Designing a Nanobody Against Campylobacter Lactoferrin Binding Protein

A helical methionine, long, flexible and greasy, is the landmark of this site on the lactoferrin binding protein from Campylobacter. Other hydrophobic side chains lie nearby, with charged and polar residues around them. Every structure and binding effect described here comes from calculation rather than experiment.

Target sequence: MKKSLLFVALCAFAGQLAAAEMPAACEEYKKVSYDFIDSMAKQAQAQGKKDFDVAATKKEFEADYASIKKMSKEEQESTCNQGIAEVKELENMLKMMGSIK

Starting nanobody: DVQLVESGGGVVQPGGSLRLSCVASGYTSNIVVMGWYRQAPGKEREKVAHIFLPYITVYADSAKGRFTISRDESKNTVYLQMNSLRPEDTAAYYCRAFKLSPRRFYWGQGTLVTVSS

Numbering runs sequentially along each chain and follows no antibody scheme. At the start, the binder's K47, H50 and F52 all touch that methionine, target M93. Binder F52 also reaches target F36, M40, L90 and L94, while binder R96 forms a salt bridge with target E89. Each step alters the reference, the best design so far, which begins as the starting nanobody.

1. What does Y55->W/I56->R/S101->G do to CDR2 and CDR3? It is predicted to be neutral, so the reference stays. Binder Y55 lies against target K49 and hydrogen-bonds to D51; tryptophan loses that bond but covers target Q43, Q47 and K49. Binder position 56 trades packing on target Q43 and A44 for a hydrogen bond to Q43 and contact with L94. Binder 101, which only grazed target D64, now bonds to Y29 through its backbone. The pose moves and binder R96 loses its salt bridge, so gains and losses may cancel.

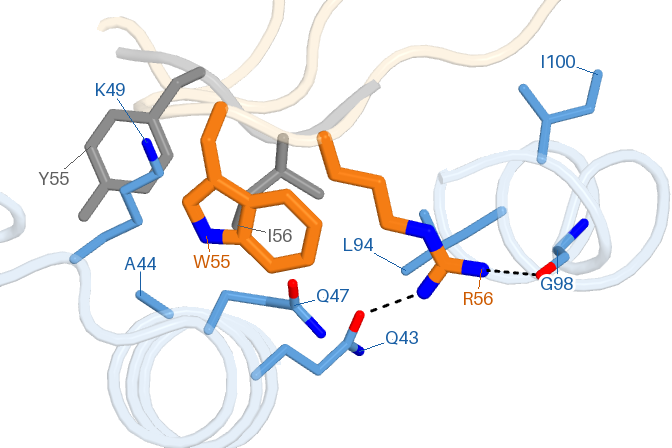
I56->R and Y55->W near target Q43, Q47, K49 and L94, with old side chains gray, new ones orange and target residues blue. Throughout, dashed lines are the polar contacts of just the one model drawn; the text counts only contacts that most of the models share.

2. How does V58->T/F105->H, in CDR2 and CDR3, compare? Predicted affinity is essentially unchanged, and neither change is kept. Threonine resembles valine in shape and still rests on target M97. Binder F105 packs against target E86 and L90, whereas histidine only brushes E86. New contacts from binder L100 to target F36 and I37, and from binder P102 to target Y29, may compensate.

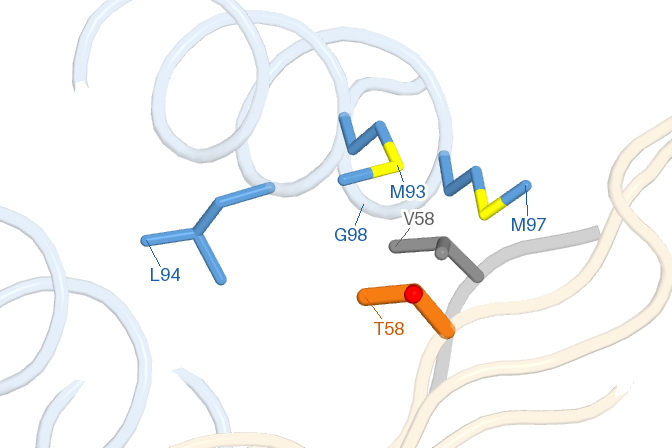
V58->T beside target M93, L94 and M97.

3. What follows from F52->H/Y55->N in CDR2 with R103->E in CDR3? The variant underperforms in silico and is dropped. It has no reliable pose, so only the old contacts can guide us. Binder F52 fills a hydrophobic patch, Y55 engages target K49 and D51, and R103 sits at the edge of target E86. A polar ring in the patch or an acid near an acid could each hurt, but this step cannot separate them.

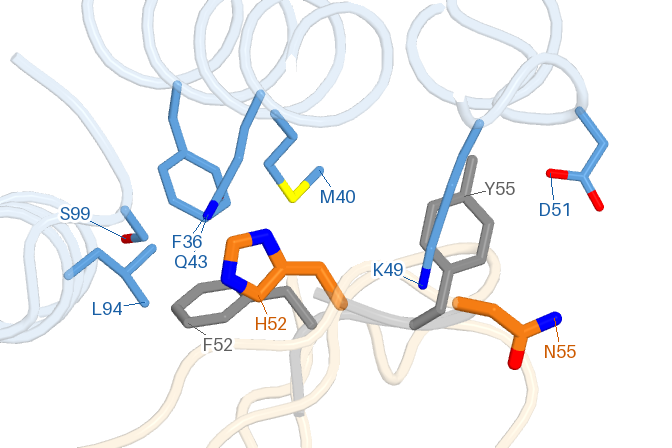
F52->H and Y55->N with target F36, M40, K49, D51 and L94.

4. What about Y55->H alone, in CDR2? It is predicted to be beneficial and becomes the reference. The smaller ring still packs against target K49 but lacks tyrosine's hydrogen bond to D51. That bond is evidently dispensable, though the contacts do not explain the gain.

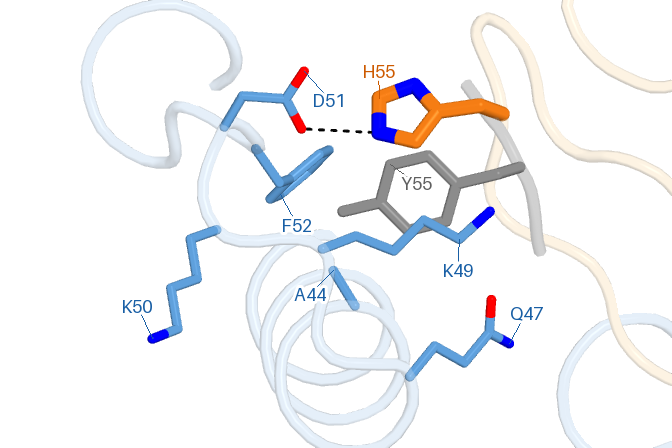
Y55->H near target K49 and D51.

5. What is the effect of F52->S in CDR2? Predicted affinity falls, and phenylalanine stays. Its ring contacts target F36, M40, M93 and L94, while the serine variant finds no dependable pose. A small hydroxyl side chain probably leaves this greasy surface unfilled. The single change also makes F52->H a plausible culprit in step 3.

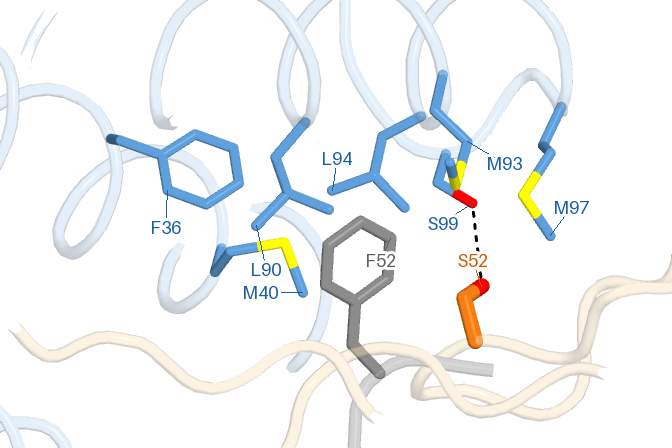
F52->S amid target F36, M40, M93 and L94.

6. How does R103->F fare in CDR3? It is predicted to bind more weakly and is set aside. In the current reference, binder R103 hydrogen-bonds to target Y29 and forms salt bridges with D64 and E86. Phenylalanine packs against target Y29 and V87 in a shifted pose. Although binder R96 picks up target E86, the acidic surroundings seem to suit a cation better than a ring.

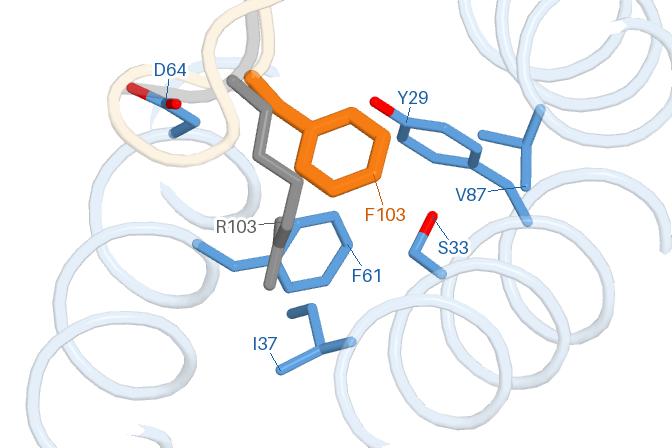
R103->F with target Y29, D64 and V87, the old binder overlaid on the new pose.

7. What happens with Y59->R, at the end of CDR2? It is predicted to be deleterious, so tyrosine remains. Binder Y59 only skims target M96, and the variant cannot be placed with confidence. So faint a contact does not explain the loss; the tyrosine may instead support the nanobody's own structure.

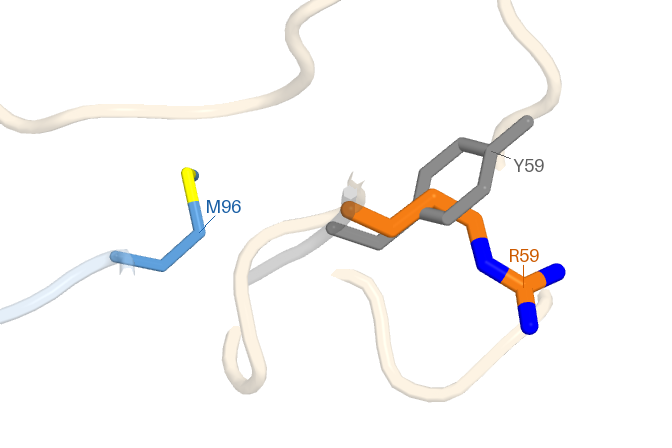
Y59->R near target M96, the variant overlaid on the earlier pose.

8. And Y59->R/R96->G/F105->L, which adds two CDR3 changes? This underperforms in silico and is discarded. No trustworthy pose emerges. Glycine cannot reproduce the salt bridge from binder R96 to target E89, and leucine offers less surface than F105, which here lies on target E89 and M93. Since Y59->R is unfavorable alone, neither added change can be blamed with certainty.

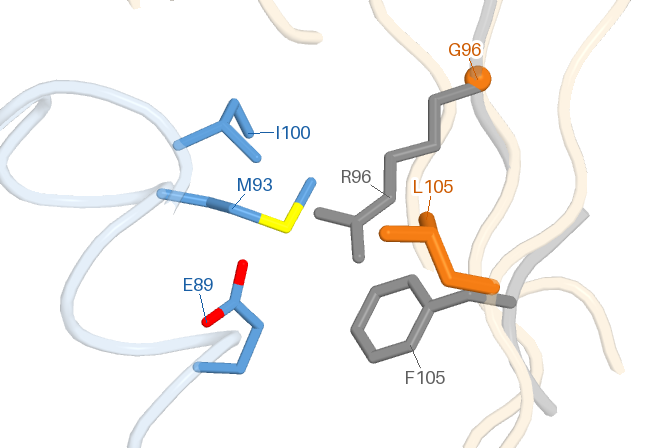
F105->L and R96->G near target E89 and M93, the variant overlaid on the earlier pose.

9. What does I56->M do in CDR2? Predicted affinity drops, and isoleucine is retained. Binder I56 nestles among target M40, Q43, A44 and F52, whereas the variant's placement is uncertain. Methionine is also hydrophobic, so the inference is that shape matters: a compact, branched side chain may fit better than a long, flexible one.

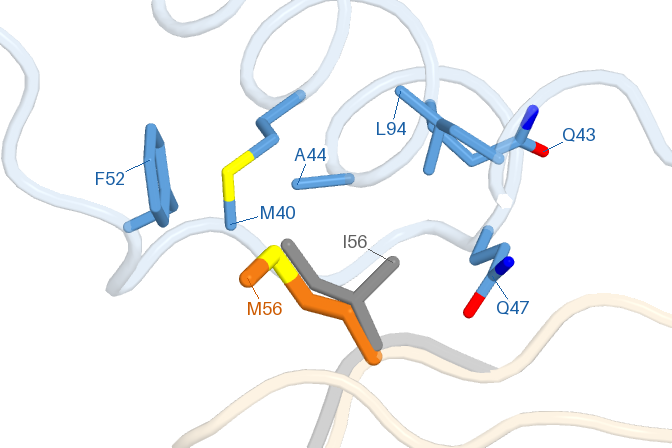
I56->M among target M40, Q43, A44 and F52, the variant overlaid on the earlier pose.

10. What comes of L100->Q in CDR3? It is predicted to bind far more tightly and becomes the reference. Leucine has no consistent target contact, and glutamine only grazes target E86 and L90, so local contacts do not explain the size of the gain. The pose shifts: binder H50 and R96 hydrogen-bond to the backbones of target M93 and K101, respectively, and binder F98 reaches target M93. Binder K47 leaves that methionine, and R96 gives up its salt bridge.

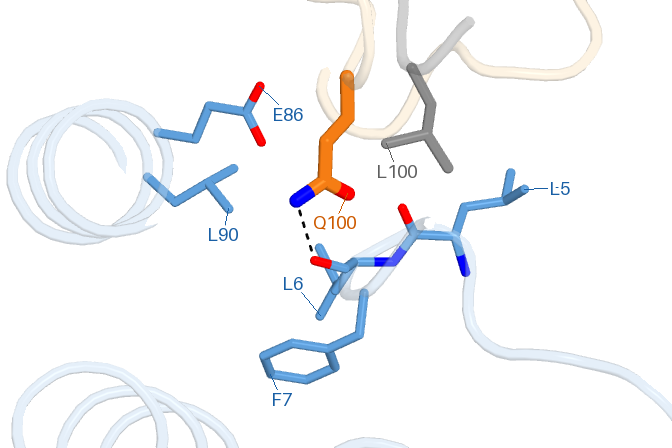
L100->Q near target E86 and L90.

11. How does N30->S, in CDR1, compare? It is predicted to be deleterious and is not kept. Neither side chain touches the target consistently, so any effect is probably indirect. Binder R96 regains target E89, but packing disappears between binder K47 and target I100, binder F98 and target M93, and binder F105 and target K101.

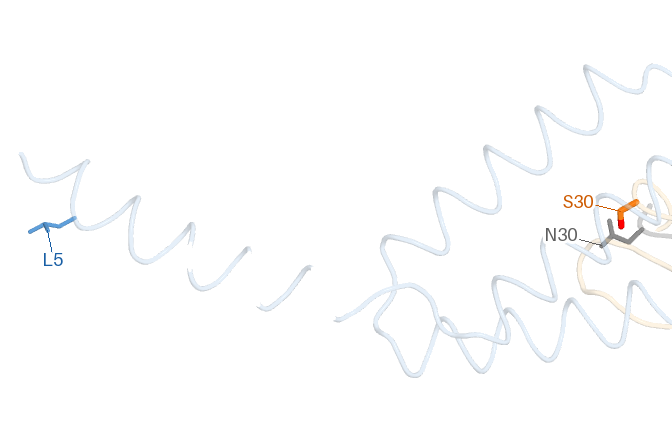
N30->S with target L5.

12. What does P54->G/F98->Y do to CDR2 and CDR3? The pair outperforms in silico and is carried forward. Binder F98 packs on target L90 and M93; tyrosine packs on L90 and E86 and adds a hydrogen bond to E86, suiting a boundary between greasy and acidic surface. Proline has no stable contact, and glycine lightly touches target K49, D51 and F52. In the shifted pose, binder L53 and I56 meet target F52, while binder H55 loses contacts with target K49 and D51. The new bond, a more flexible loop or both could be responsible.

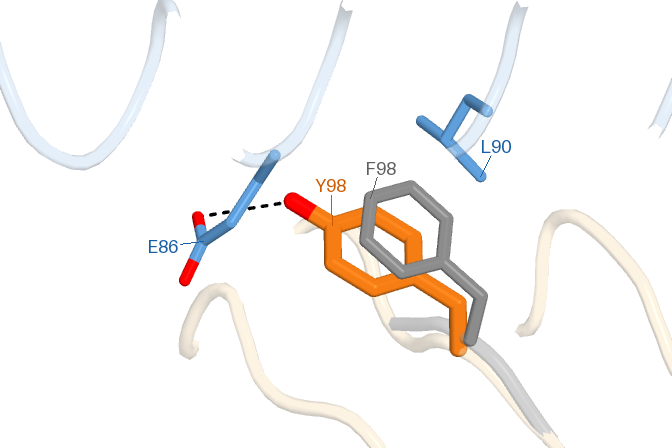
F98->Y beside target E86 and L90, the old binder overlaid on the new pose.

13. What happens on reverting CDR3 with Q100->L? Predicted affinity falls, so glutamine stays. By now, binder Q100 hydrogen-bonds to target Y29 and D64. Leucine instead packs against target S33, F36, I37 and F61, and as the pose moves, binder Y37 and R45 lose target I100. The amide probably helps set the binder's orientation in a way that hydrophobic contact does not.

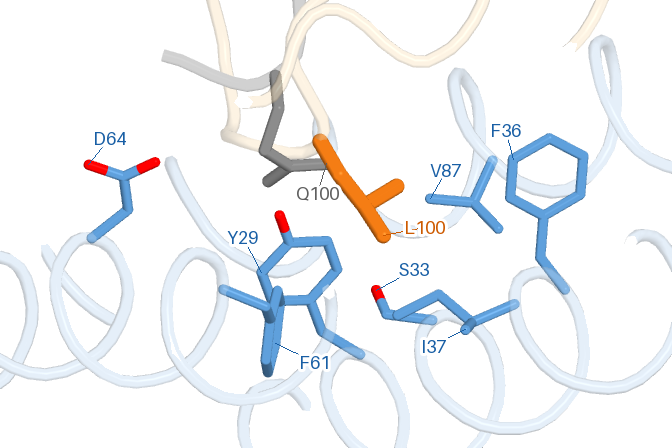
Q100->L among target Y29, F36, I37, F61 and D64.

14. How does H50->Y/I56->Y/R96->Y, across CDR2 and CDR3, fare? It is predicted to bind far more weakly and is dropped. No credible pose is found. In the reference, binder H50 packs on target M93 and M96 and bonds to the M93 backbone, I56 fits against target M40, A44 and F52, and R96 pairs with target E89. Tyrosines may crowd the first two sites and cannot supply the charge at the third, but their separate effects are unknown.

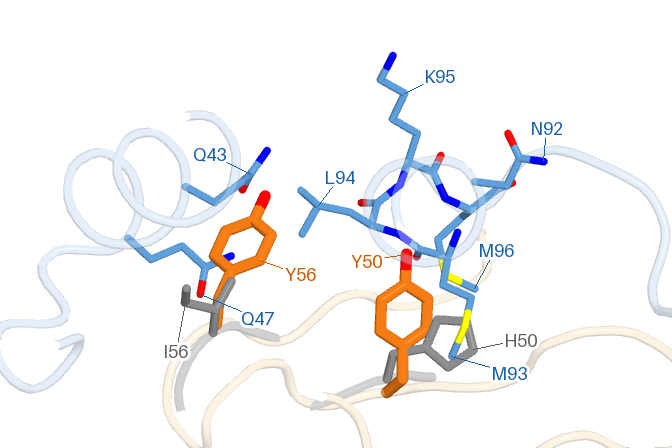
I56->Y and H50->Y near target Q43, M93 and M96, the variant overlaid on the earlier pose.

15. What about L53->I/I56->Y in CDR2 with Q100->W in CDR3? Predicted affinity falls sharply, and the reference stands. Binder 53 keeps target F52 and adds M40. Binder Y56 leaves target M40 and F52 for Q43, Q47 and L94, retaining A44 and hydrogen-bonding to Q43. Binder W100 covers target F36, I37, E60 and F61 but forfeits the bonds to Y29 and D64. That loss echoes step 13, though no change is isolated here.

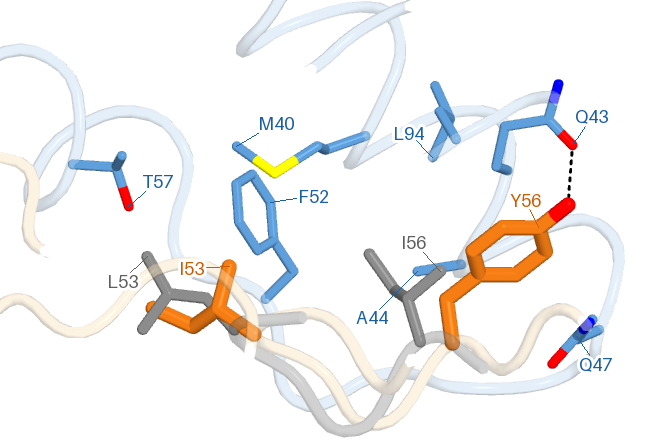
I56->Y and L53->I with target M40, Q43, A44, Q47 and F52.

16. What is the effect of V32->I in CDR1 with L53->R/T57->E in CDR2? The set is predicted to be beneficial and becomes the reference. Binder 32 extends from target M40 to F36 as well. Binder R53 keeps leucine's packing on target F52 while adding a hydrogen bond to target T57 and a salt bridge to E60. Binder E57 preserves a backbone bond to target Q47 and pairs with K49, and binder K47 gains a salt bridge to target E89. Matching charges plausibly help, but the credit is shared.

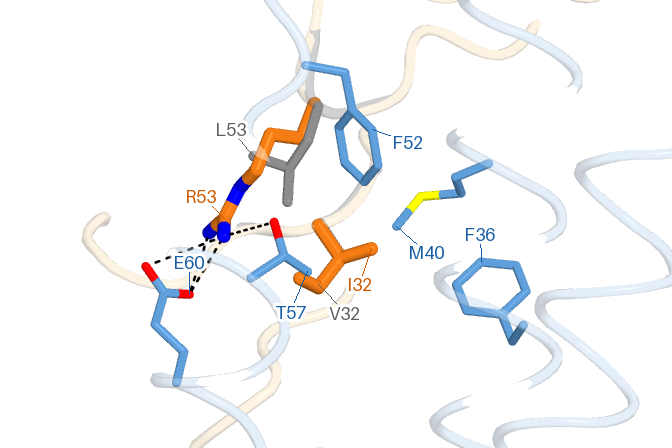
L53->R and V32->I with target F36, M40, F52, T57 and E60.

17. What does R53->G do in CDR2? It is predicted to be strongly deleterious, so arginine stays. Glycine barely reaches target M40 and F52, and the bonds to target T57 and E60 vanish. The pose shifts, costing binder I32 its contact with target M40 and binder K47 its salt bridge. Arginine appears to anchor the loop, although glycine removes both bulk and charge and adds flexibility, so charge alone may not be the reason.

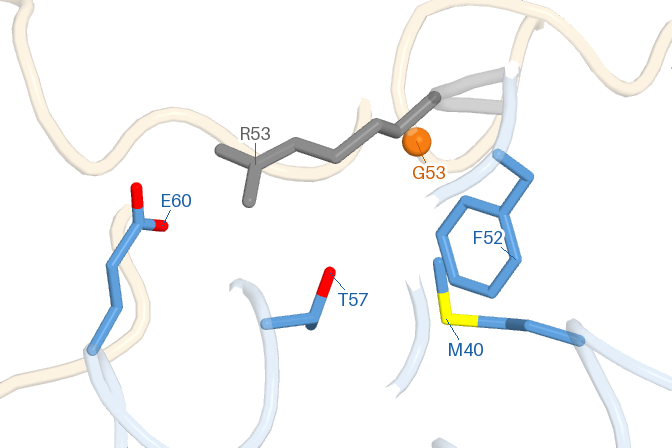
R53->G near target M40, F52, T57 and E60.

18. What follows from reverting CDR1 with I32->V? The change is predicted to be neutral, and the reference keeps isoleucine. Valine still packs on target M40 but loses F36. That extra contact seems to matter little, which points to L53->R, T57->E or both as the source of the gain in step 16.

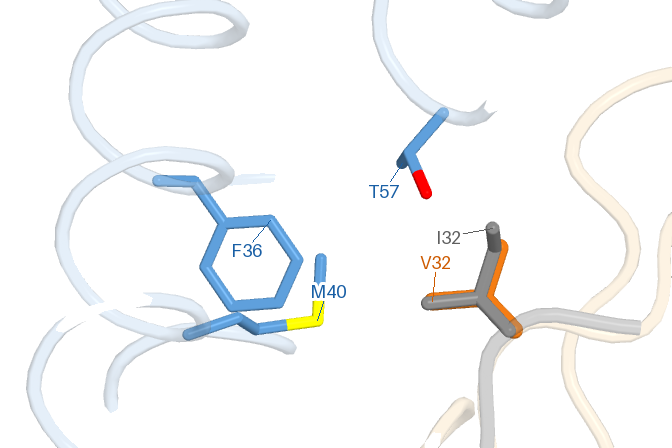
I32->V beside target F36 and M40.

The best design overall comes from step 16 and carries V32->I/L53->R/P54->G/Y55->H/T57->E/F98->Y/L100->Q. It far outperforms the starting nanobody in silico, and its interface is predicted with confidence.

Final nanobody: DVQLVESGGGVVQPGGSLRLSCVASGYTSNIIVMGWYRQAPGKEREKVAHIFRGHIEVYADSAKGRFTISRDESKNTVYLQMNSLRPEDTAAYYCRAYKQSPRRFYWGQGTLVTVSS

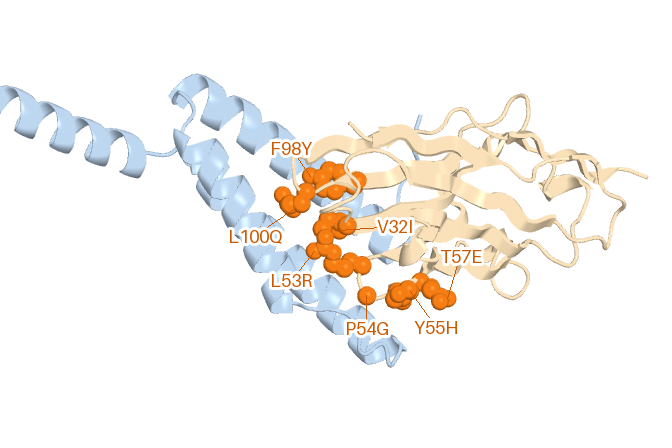
The whole final complex, with the target pale blue, the binder pale orange and side chains that differ from the start as orange spheres.

The predictions favor a hydrophobic center ringed by well-matched polar groups. At the center, they favor phenylalanine at binder 52 against target F36, M40, M93 and L94, and a compact isoleucine at binder 56 against target M40 and A44. Binder H50 and F105 help cover target M93, and either valine or isoleucine serves at binder 32.

Around the rim, they favor arginine at binder 53 for target E60, arginine at binder 103 for target D64, and glutamine at binder 100 for target Y29 and D64. Histidine is preferred to tyrosine at binder 55. Binder Y98 facing target E86, E57 facing target K49, and R96 facing target E89 also fit, though none is tested alone.

In the binder, the predictions argue against small or polar residues at 52, methionine and probably tyrosine at 56, glycine at 53, and hydrophobic replacements at 100 or 103. They also favor leaving binder N30 and Y59 in place, even though these hardly touch the target.